# Interface review of a minibinder against a DUF5076 protein

The target was a DUF5076 domain-containing protein from Pseudomonadota. Its binding site combined a loop near the N-terminus, a longer central loop, and the helix that follows it.

Target sequence: MKELSIPVPAARDPKSMEMLRVWVAEQGLHCSVRVGVYEDSGRVSEEKAWGIMLADIARHVSVALESRSGLDPAKTVESINRCLQEELHRPSSAVKGGFK

Starting minibinder, 93 residues: NPSTTAEGIYRHHKELVRFLASKDSVQEIIEAGRELAAESDDPEAVRDLNEFIAWLEEAKAAGTDLEEVIIRGLGLMSALVSDAFLRLARRRQ

In silico complex, binder last:
Amino acid sequence: MKELSIPVPAARDPKSMEMLRVWVAEQGLHCSVRVGVYEDSGRVSEEKAWGIMLADIARHVSVALESRSGLDPAKTVESINRCLQEELHRPSSAVKGGFK
Amino acid sequence: NPSTTAEGIYRHHKELVRFLASKDSVQEIIEAGRELAAESDDPEAVRDLNEFIAWLEEAKAAGTDLEEVIIRGLGLMSALVSDAFLRLARRRQ
């Protein structure tokens, strides 16, 4: 089966909602995302909600890597975050890795 | 009155976000949760509400800001908790 299994808590919760699906396909990374849950709330920004969600995804990955490879989860999360910041700051015309 | 369709579930989450975001503090959400637990005659709902309240108390003691509490709290709510808060939100309309 190509897709990952639905996590047990999501399968049993009648109110669960899929927020993100990520596939490596046709020489690219392809995502489906659900946005708008936090719009017009007045107090809660969509950007902050997605930031927290991405941080939680990084933590899930770090736990999985600890289980499979014995890596330290805190160091793994720190490394993932550093790479994420570097990738987000790499415009198509910019030089990778800065000298300051 | 939850919907089982994907569109209905999405709309219920948006309503719930707006209701929680209308509160001025984590303490107000705790008080709402306690009121809901006290009025419920469903032991499963009371248990789930009390577990959620315990998490809110911990977040308040840690000084977690309200916006983060709302975002994280939505992910921690069981269906029974979310339904209870949604019913409360709708009573205010």

All structures and outcomes described here were computed, so every effect on binding is a prediction with no experimental measurement behind it.

In the starting model, binder helix 1 lay along the target's central loop, from Arg34 onward. Binder helix 4 met the end of that loop and the target helix around Lys48, while binder helix 5 reached target Pro14 and Lys15. Each candidate was made from, and compared with, the current lead, meaning the best design up to that point.

## Helices 1 and 4 along the central loop

The first candidate carried P2R/R18E. Binder Pro2, in the N-terminal loop, had no lasting contact with the target, and Arg18 in helix 1 only grazed target Glu39, Asp40 and Ser41. The pair scored below the starting design, and its position on the target could not be modelled reliably. A glutamate beside two acidic target residues may have been repelled, although losing the proline could also have contributed.

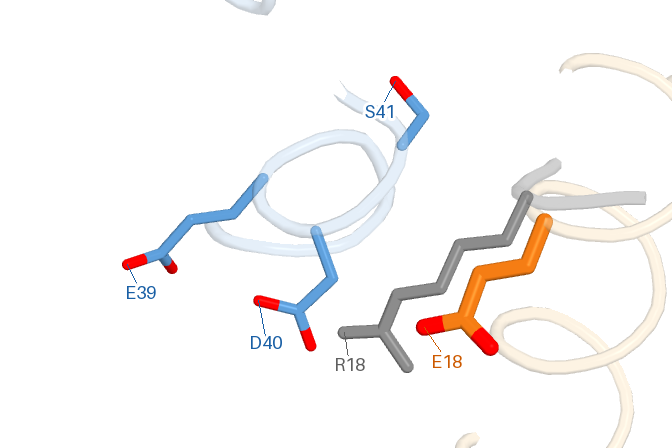
R18E beside target Glu39, Asp40 and Ser41, with the old side chain in gray, the new one in orange and target residues in blue. Dashes in these pictures mark polar contacts in a single prediction; the description keeps to bonds found in a majority of the models.

I9V/A21E changed two positions in helix 1. Binder Ile9 had rested against target Lys15, while Ala21 had touched target Ser41 and hydrogen-bonded through its backbone to Arg43. This candidate also scored below the start, with no dependable binding geometry. Valine may have been too short to reach the lysine, or glutamate too large for the alanine's place.

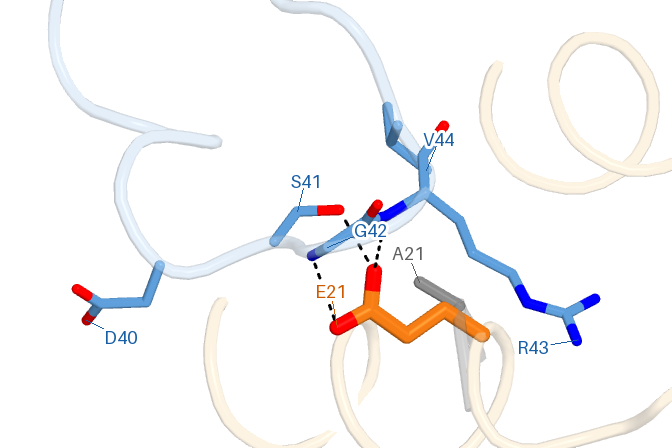
A21E next to the target loop from Asp40 to Val44.

In K14M/I71T, both helices were altered. Binder Lys14 had lain against target Gly36 and Val37 and formed a salt bridge with Glu39. Ile71, in helix 4, had nestled among target Val44, Lys48, Ala49 and Ile52. The combination scored below the start and left the docking uncertain. Losing a charge pair and putting a small polar residue into a largely nonpolar patch were both plausible costs.

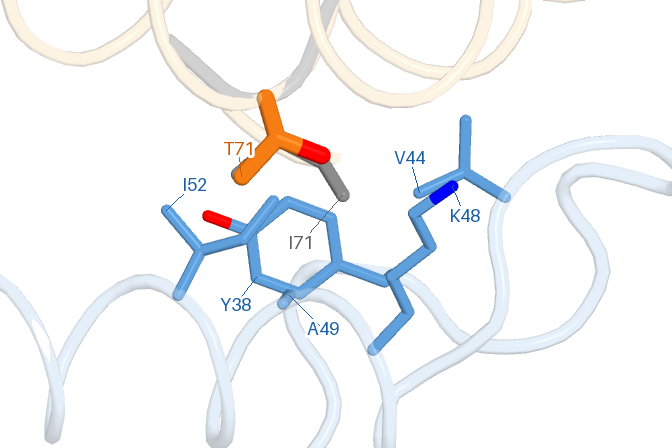
I71T, overlaid on the earlier design's pose, among target Tyr38, Val44, Lys48, Ala49 and Ile52.

R18Y replaced only the binder arginine that skimmed target Glu39, Asp40 and Ser41. It scored below the starting design. No trustworthy arrangement emerged, but a positive charge may have suited this acidic stretch even without close contact.

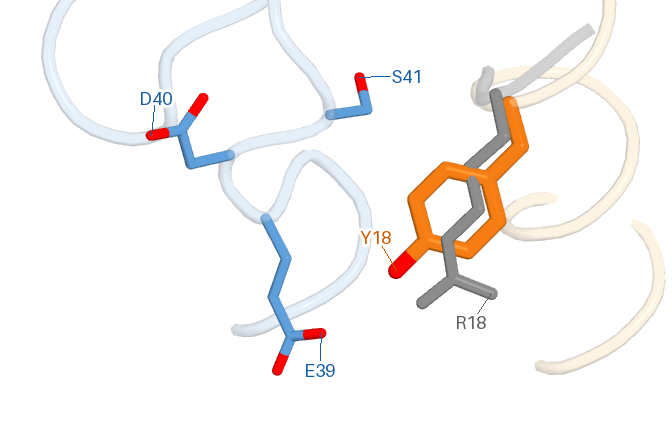
R18Y near target Glu39, Asp40 and Ser41.

E67M exchanged a helix 4 glutamate that had touched target Arg43, Val44 and Lys48, hydrogen-bonded to the backbone and side chain of Ser45, and paired its charge with Lys48. The methionine version scored below the start and could not be placed with confidence. Methionine has similar reach but no carboxylate, so the missing polar bonds were the likely cause.

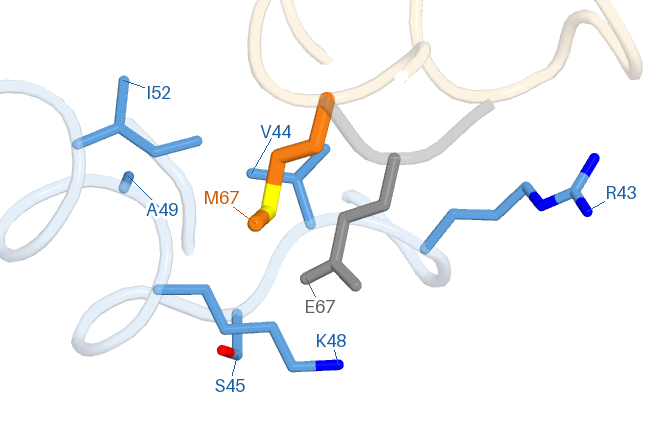
E67M with target Arg43, Val44, Ser45 and Lys48.

E67L/I70V put leucine at that same position and shortened binder Ile70, which had leaned on target Val44. This pair scored below the start too, again without a settled binding mode. Leucine could not have supplied the glutamate's bonds either, though the smaller side chain at position 70 may have shared the blame.

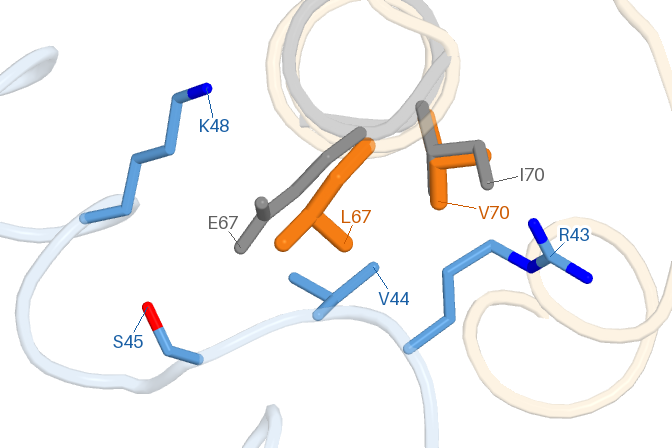
E67L/I70V, superimposed on the earlier design's pose, beside target Arg43, Val44, Ser45 and Lys48.

I71K introduced lysine where the binder's isoleucine had met target Val44, Lys48, Ala49 and Ile52. It scored below the starting design, which remained the current lead. Its contacts were unresolved, but a positive charge would probably have been costly to bury among nonpolar groups and next to target Lys48.

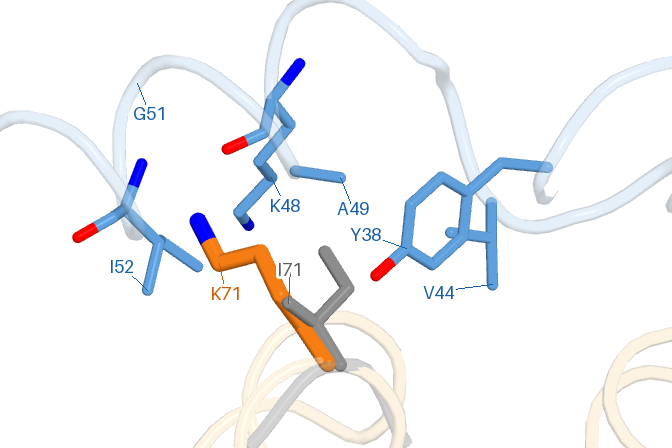
I71K, laid onto the earlier design's pose, with target Tyr38, Val44, Lys48, Ala49 and Ile52.

## The edges at target Arg43 and Lys15

K23L lay in the loop after helix 1, where binder Lys23 had made a backbone hydrogen bond to target Arg43. The candidate scored above the start and became the current lead. Leucine kept that bond and added no target contact, so the contacts did not explain the gain. Removing a positive charge in the neighbourhood of Arg43, or steadying the binder's own loop, might have helped.

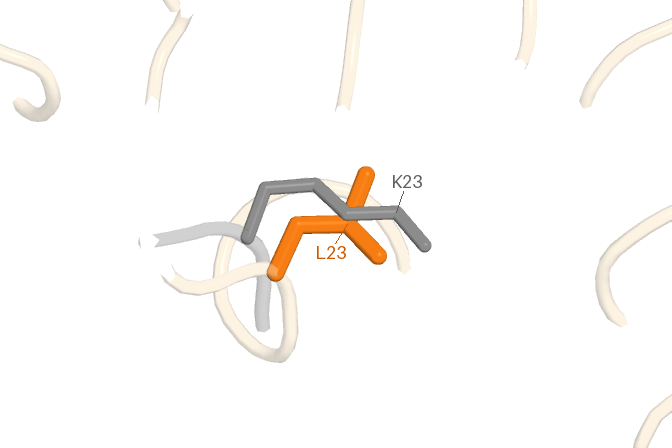
K23L, with no target residue near enough to be drawn.

S82F changed a serine in binder helix 5 that had only brushed target Lys15. It scored far above the current lead and was carried forward with K23L. Phe82 packed against Lys15, and elsewhere binder Arg72 no longer sat close to the like-charged target Arg59. A lysine has a long hydrocarbon stem beneath its charged tip, and the ring probably covered that stem as serine could not.

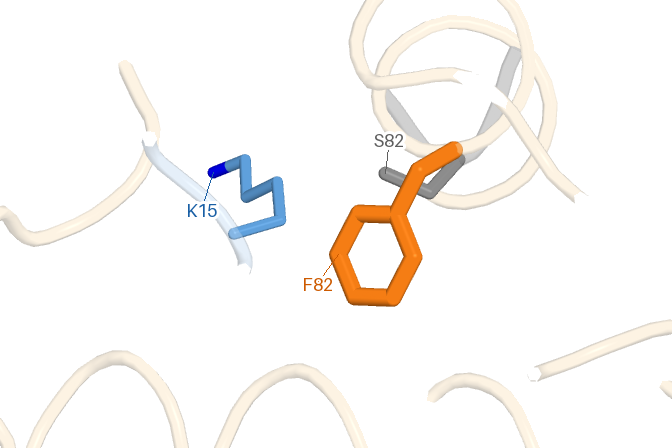
S82F beside target Lys15.

Next came A21V/D24T. Binder Ala21 had contacted target Ser41 and bonded through its backbone to Arg43, whereas loop residue Asp24 made only glancing contact with Arg43 in the current lead. The candidate scored below that lead. Val21 touched Arg43, Thr24 had no lasting partner, and the backbone bonds from both positions 21 and 23 disappeared. Binder Lys14 gave up packing against Gly36 and Glu39 and gained a salt bridge to Asp40, while Ile71 reached Tyr38. The larger side chain at position 21 may have disturbed the close fit around Arg43, but its effect was not separated from that of D24T.

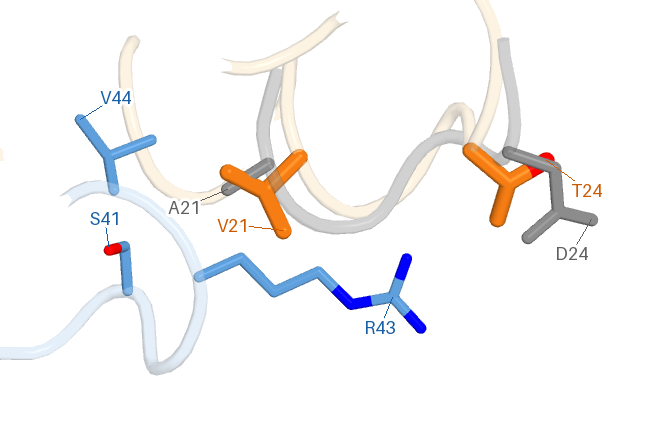
A21V/D24T near target Ser41, Arg43 and Val44.

## Helix 4 against the target helix

E68T/G75M altered two helix 4 residues. Binder Glu68 had lightly touched target Lys48 and Ile52, and Gly75 had no consistent contact. Together the substitutions scored above the current lead, and both were kept. Thr68 hydrogen-bonded to Lys48, and Met75 settled against target Met53. Binder Arg72 also regained the salt bridge to target Asp56 seen in the starting model, along with its proximity to Arg59. The added nonpolar contact, the new hydrogen bond or both could have accounted for the gain.

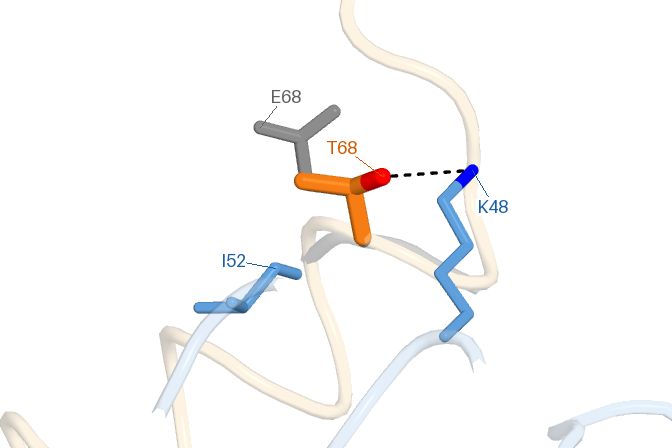
E68T with target Lys48 and Ile52.

## Contacts around the two target loops

With K23L/E68T/G75M/S82F in place, L23I swapped the loop leucine whose backbone bonded to target Arg43. It scored about level with the current lead and was not adopted. Ile23 retained the bond, consistent with a position that was indifferent to the branching of its side chain. Target Lys15 gained a salt bridge to binder Asp83 but lost its contact with His13 and its hydrogen bond to the Met77 backbone.

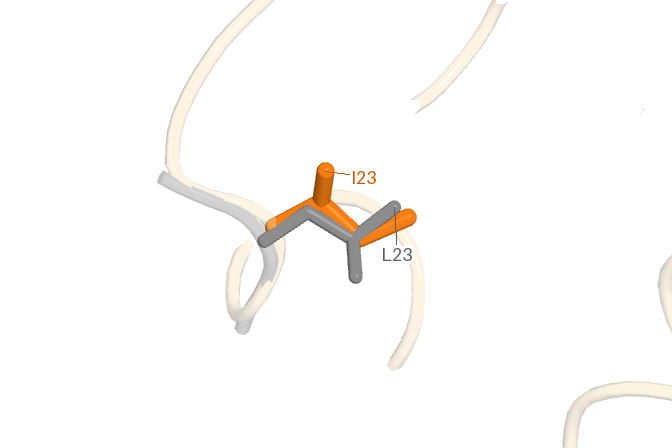
L23I, with no target residue within drawing distance.

A21Y/E67R changed binder Ala21, which had sat against target Ser41 and Arg43 with a backbone bond to the latter, and Glu67, the partner of target Ser45 and Lys48. The result scored far below the current lead. Tyr21 hydrogen-bonded to the backbone of target Tyr38 and touched Tyr38, Asp40 and Ser45. Arg67 formed a salt bridge with Asp40, but lay near Arg43 and against Lys48, both positive.

Although helix 4 picked up packing on Tyr38 and Ile52, binder Tyr10 lost contact with Met17 and Gly36, and Leu23 lost its bond to Arg43. The extra bulk and reversed charge together apparently disrupted more than the new contacts could repay.

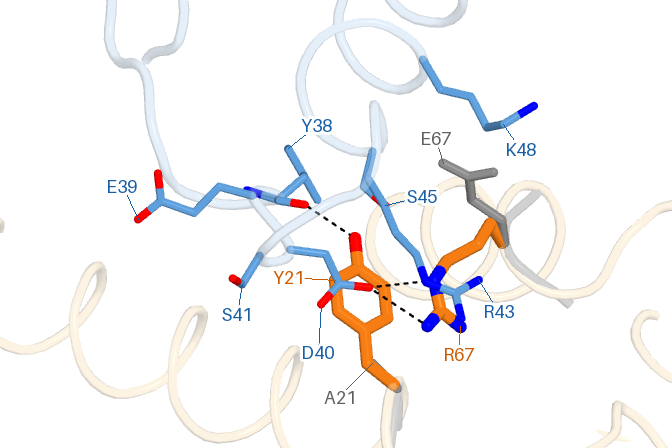
A21Y/E67R among target Tyr38, Asp40, Arg43, Ser45 and Lys48.

F82Y added a hydroxyl to the binder ring that rested on target Lys15. Tyrosine scored below the phenylalanine of the current lead. The ring still met Lys15, but that lysine lost its contacts with binder Ile9, His13 and the Met77 backbone while pairing with Asp83. The more polar ring may have favored a less enclosed position for the lysine, though a similar rearrangement had accompanied L23I without penalty.

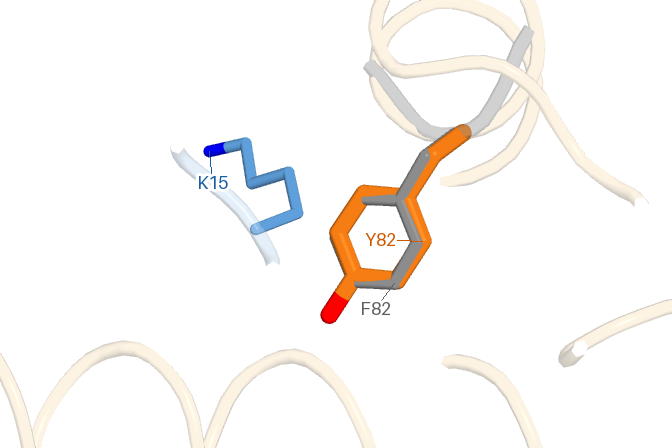
F82Y next to target Lys15.

Y10S replaced a helix 1 tyrosine that had spanned target Met17, Arg34, Gly36 and Val37 and hydrogen-bonded to the backbone of Val35. This single substitution scored far below the current lead. Ser10 held no stable contact, and the binder shifted on the target, with Lys15 again trading Ile9, His13 and Met77 for Asp83. Serine has a hydroxyl but lacks the ring's reach and surface, which suggested that Tyr10 had anchored the binder across both loops.

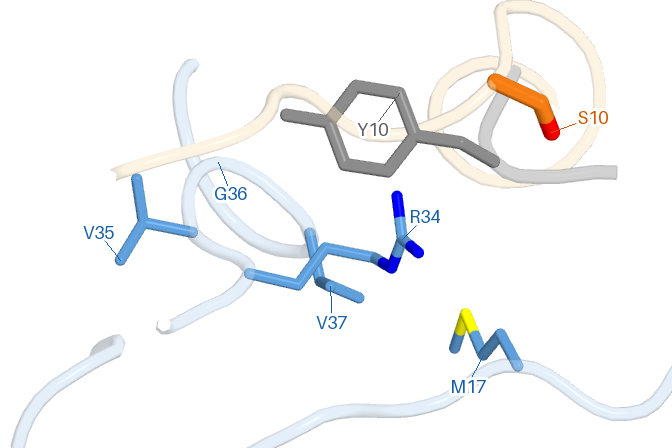
Y10S with target Met17, Arg34, Val35, Gly36 and Val37.

## Charged residues of the central loop and target helix

E67F placed an aromatic ring where the binder's glutamate had bonded to target Ser45 and Lys48. It scored far below the current lead. Phe67 still touched Arg43, Val44 and Lys48, but the hydrogen bonds and salt bridge were gone. Binder Leu66 also lost Arg43, while Ile71 gained Tyr38. As with the other replacements at position 67, the likeliest reading was that packing could not stand in for the carboxylate.

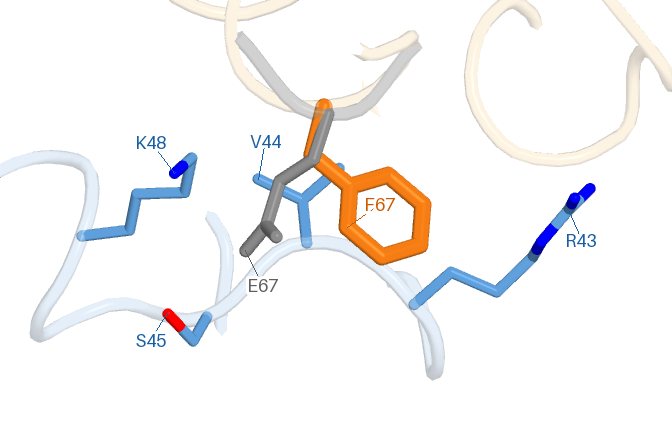
E67F beside target Arg43, Val44, Ser45 and Lys48.

R72K/M77Q involved binder Arg72 in helix 4, which had touched target Ile52 and paired with Asp56 near Arg59, and loop residue Met77, whose backbone had bonded to target Lys15. The pair scored far below the current lead. Lys72 kept only the Ile52 contact, Gln77 had no steady partner, and Lys15 paired with binder Asp83. Lysine may have lacked the reach of arginine's guanidinium group toward Asp56, but the change in the loop could have mattered as much.

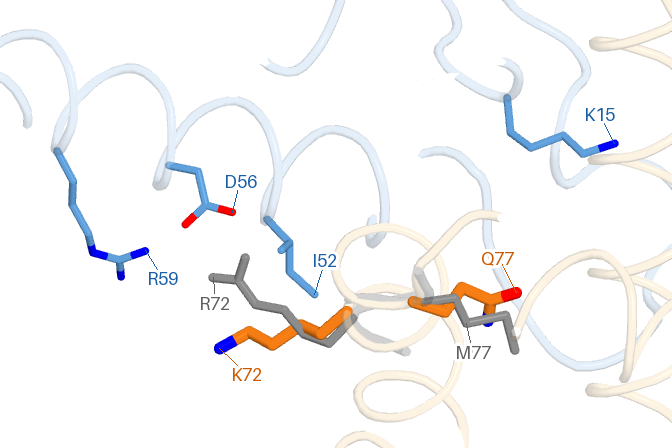
R72K/M77Q with target Lys15, Ile52, Asp56 and Arg59.

R18E, this time alone, reversed the charge of binder Arg18, which formed a salt bridge with target Asp40 in the current lead. The candidate scored below that lead. Glu18 found no lasting contact. Together with the earlier tyrosine result, this pointed to a preference for positive charge opposite Glu39 and Asp40.

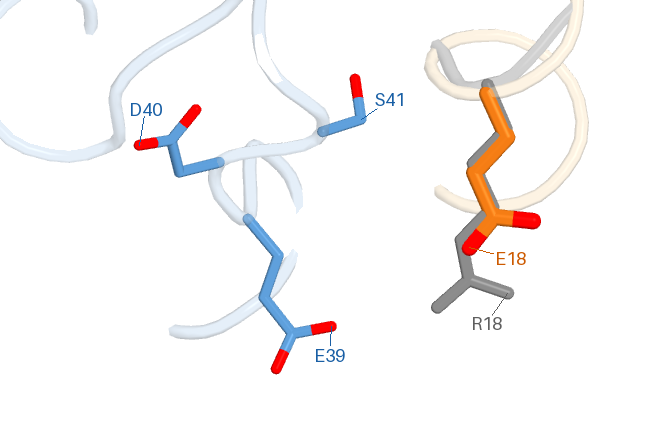
R18E opposite target Glu39, Asp40 and Ser41.

## The whole interface

The best design overall carried K23L/E68T/G75M/S82F. It scored far above the start, and its interface was predicted with confidence.

Final sequence: NPSTTAEGIYRHHKELVRFLASLDSVQEIIEAGRELAAESDDPEAVRDLNEFIAWLEEAKAAGTDLETVIIRGLMLMSALVFDAFLRLARRRQ

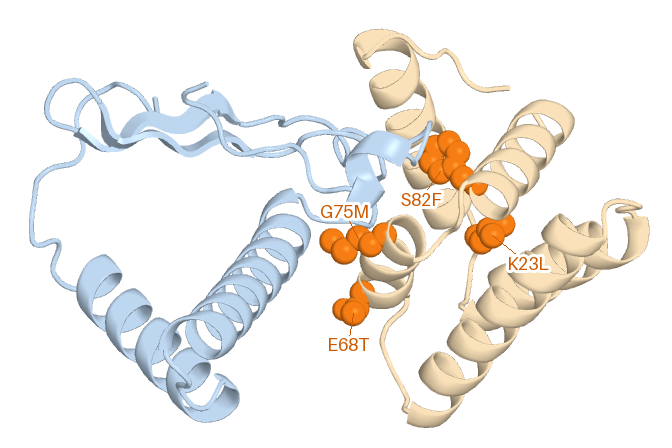
The final complex, with the target in pale blue, the binder in pale orange and side chains that differ from the start as orange spheres.

Along the target's loops, the predictions favored a binder with tyrosine at position 10, bridging target Met17 and the Arg34 to Val37 stretch, and phenylalanine at 82 against target Lys15. They favored arginine at 18 facing Asp40 and, less certainly, lysine at 14 facing Glu39. Near target Arg43, leucine and isoleucine served about equally at position 23. Alanine appeared preferable at 21, although larger residues were tried there only alongside other substitutions.

On binder helix 4, the predictions favored glutamate at 67 for target Ser45 and Lys48, and a nonpolar isoleucine at 71 for the patch around Val44 and Ile52. Threonine at 68 and methionine at 75 were supported as a pair, as was keeping Arg72 with the nearby loop residue Met77.

The models disfavored removing the carboxylate at 67, placing a positive charge at 71, shrinking Tyr10, losing the positive charge at 18 and adding a hydroxyl to Phe82. A new salt bridge was not in itself a sign of stronger predicted binding: none of the candidates that gained one between binder Asp83 and target Lys15 scored above the current lead.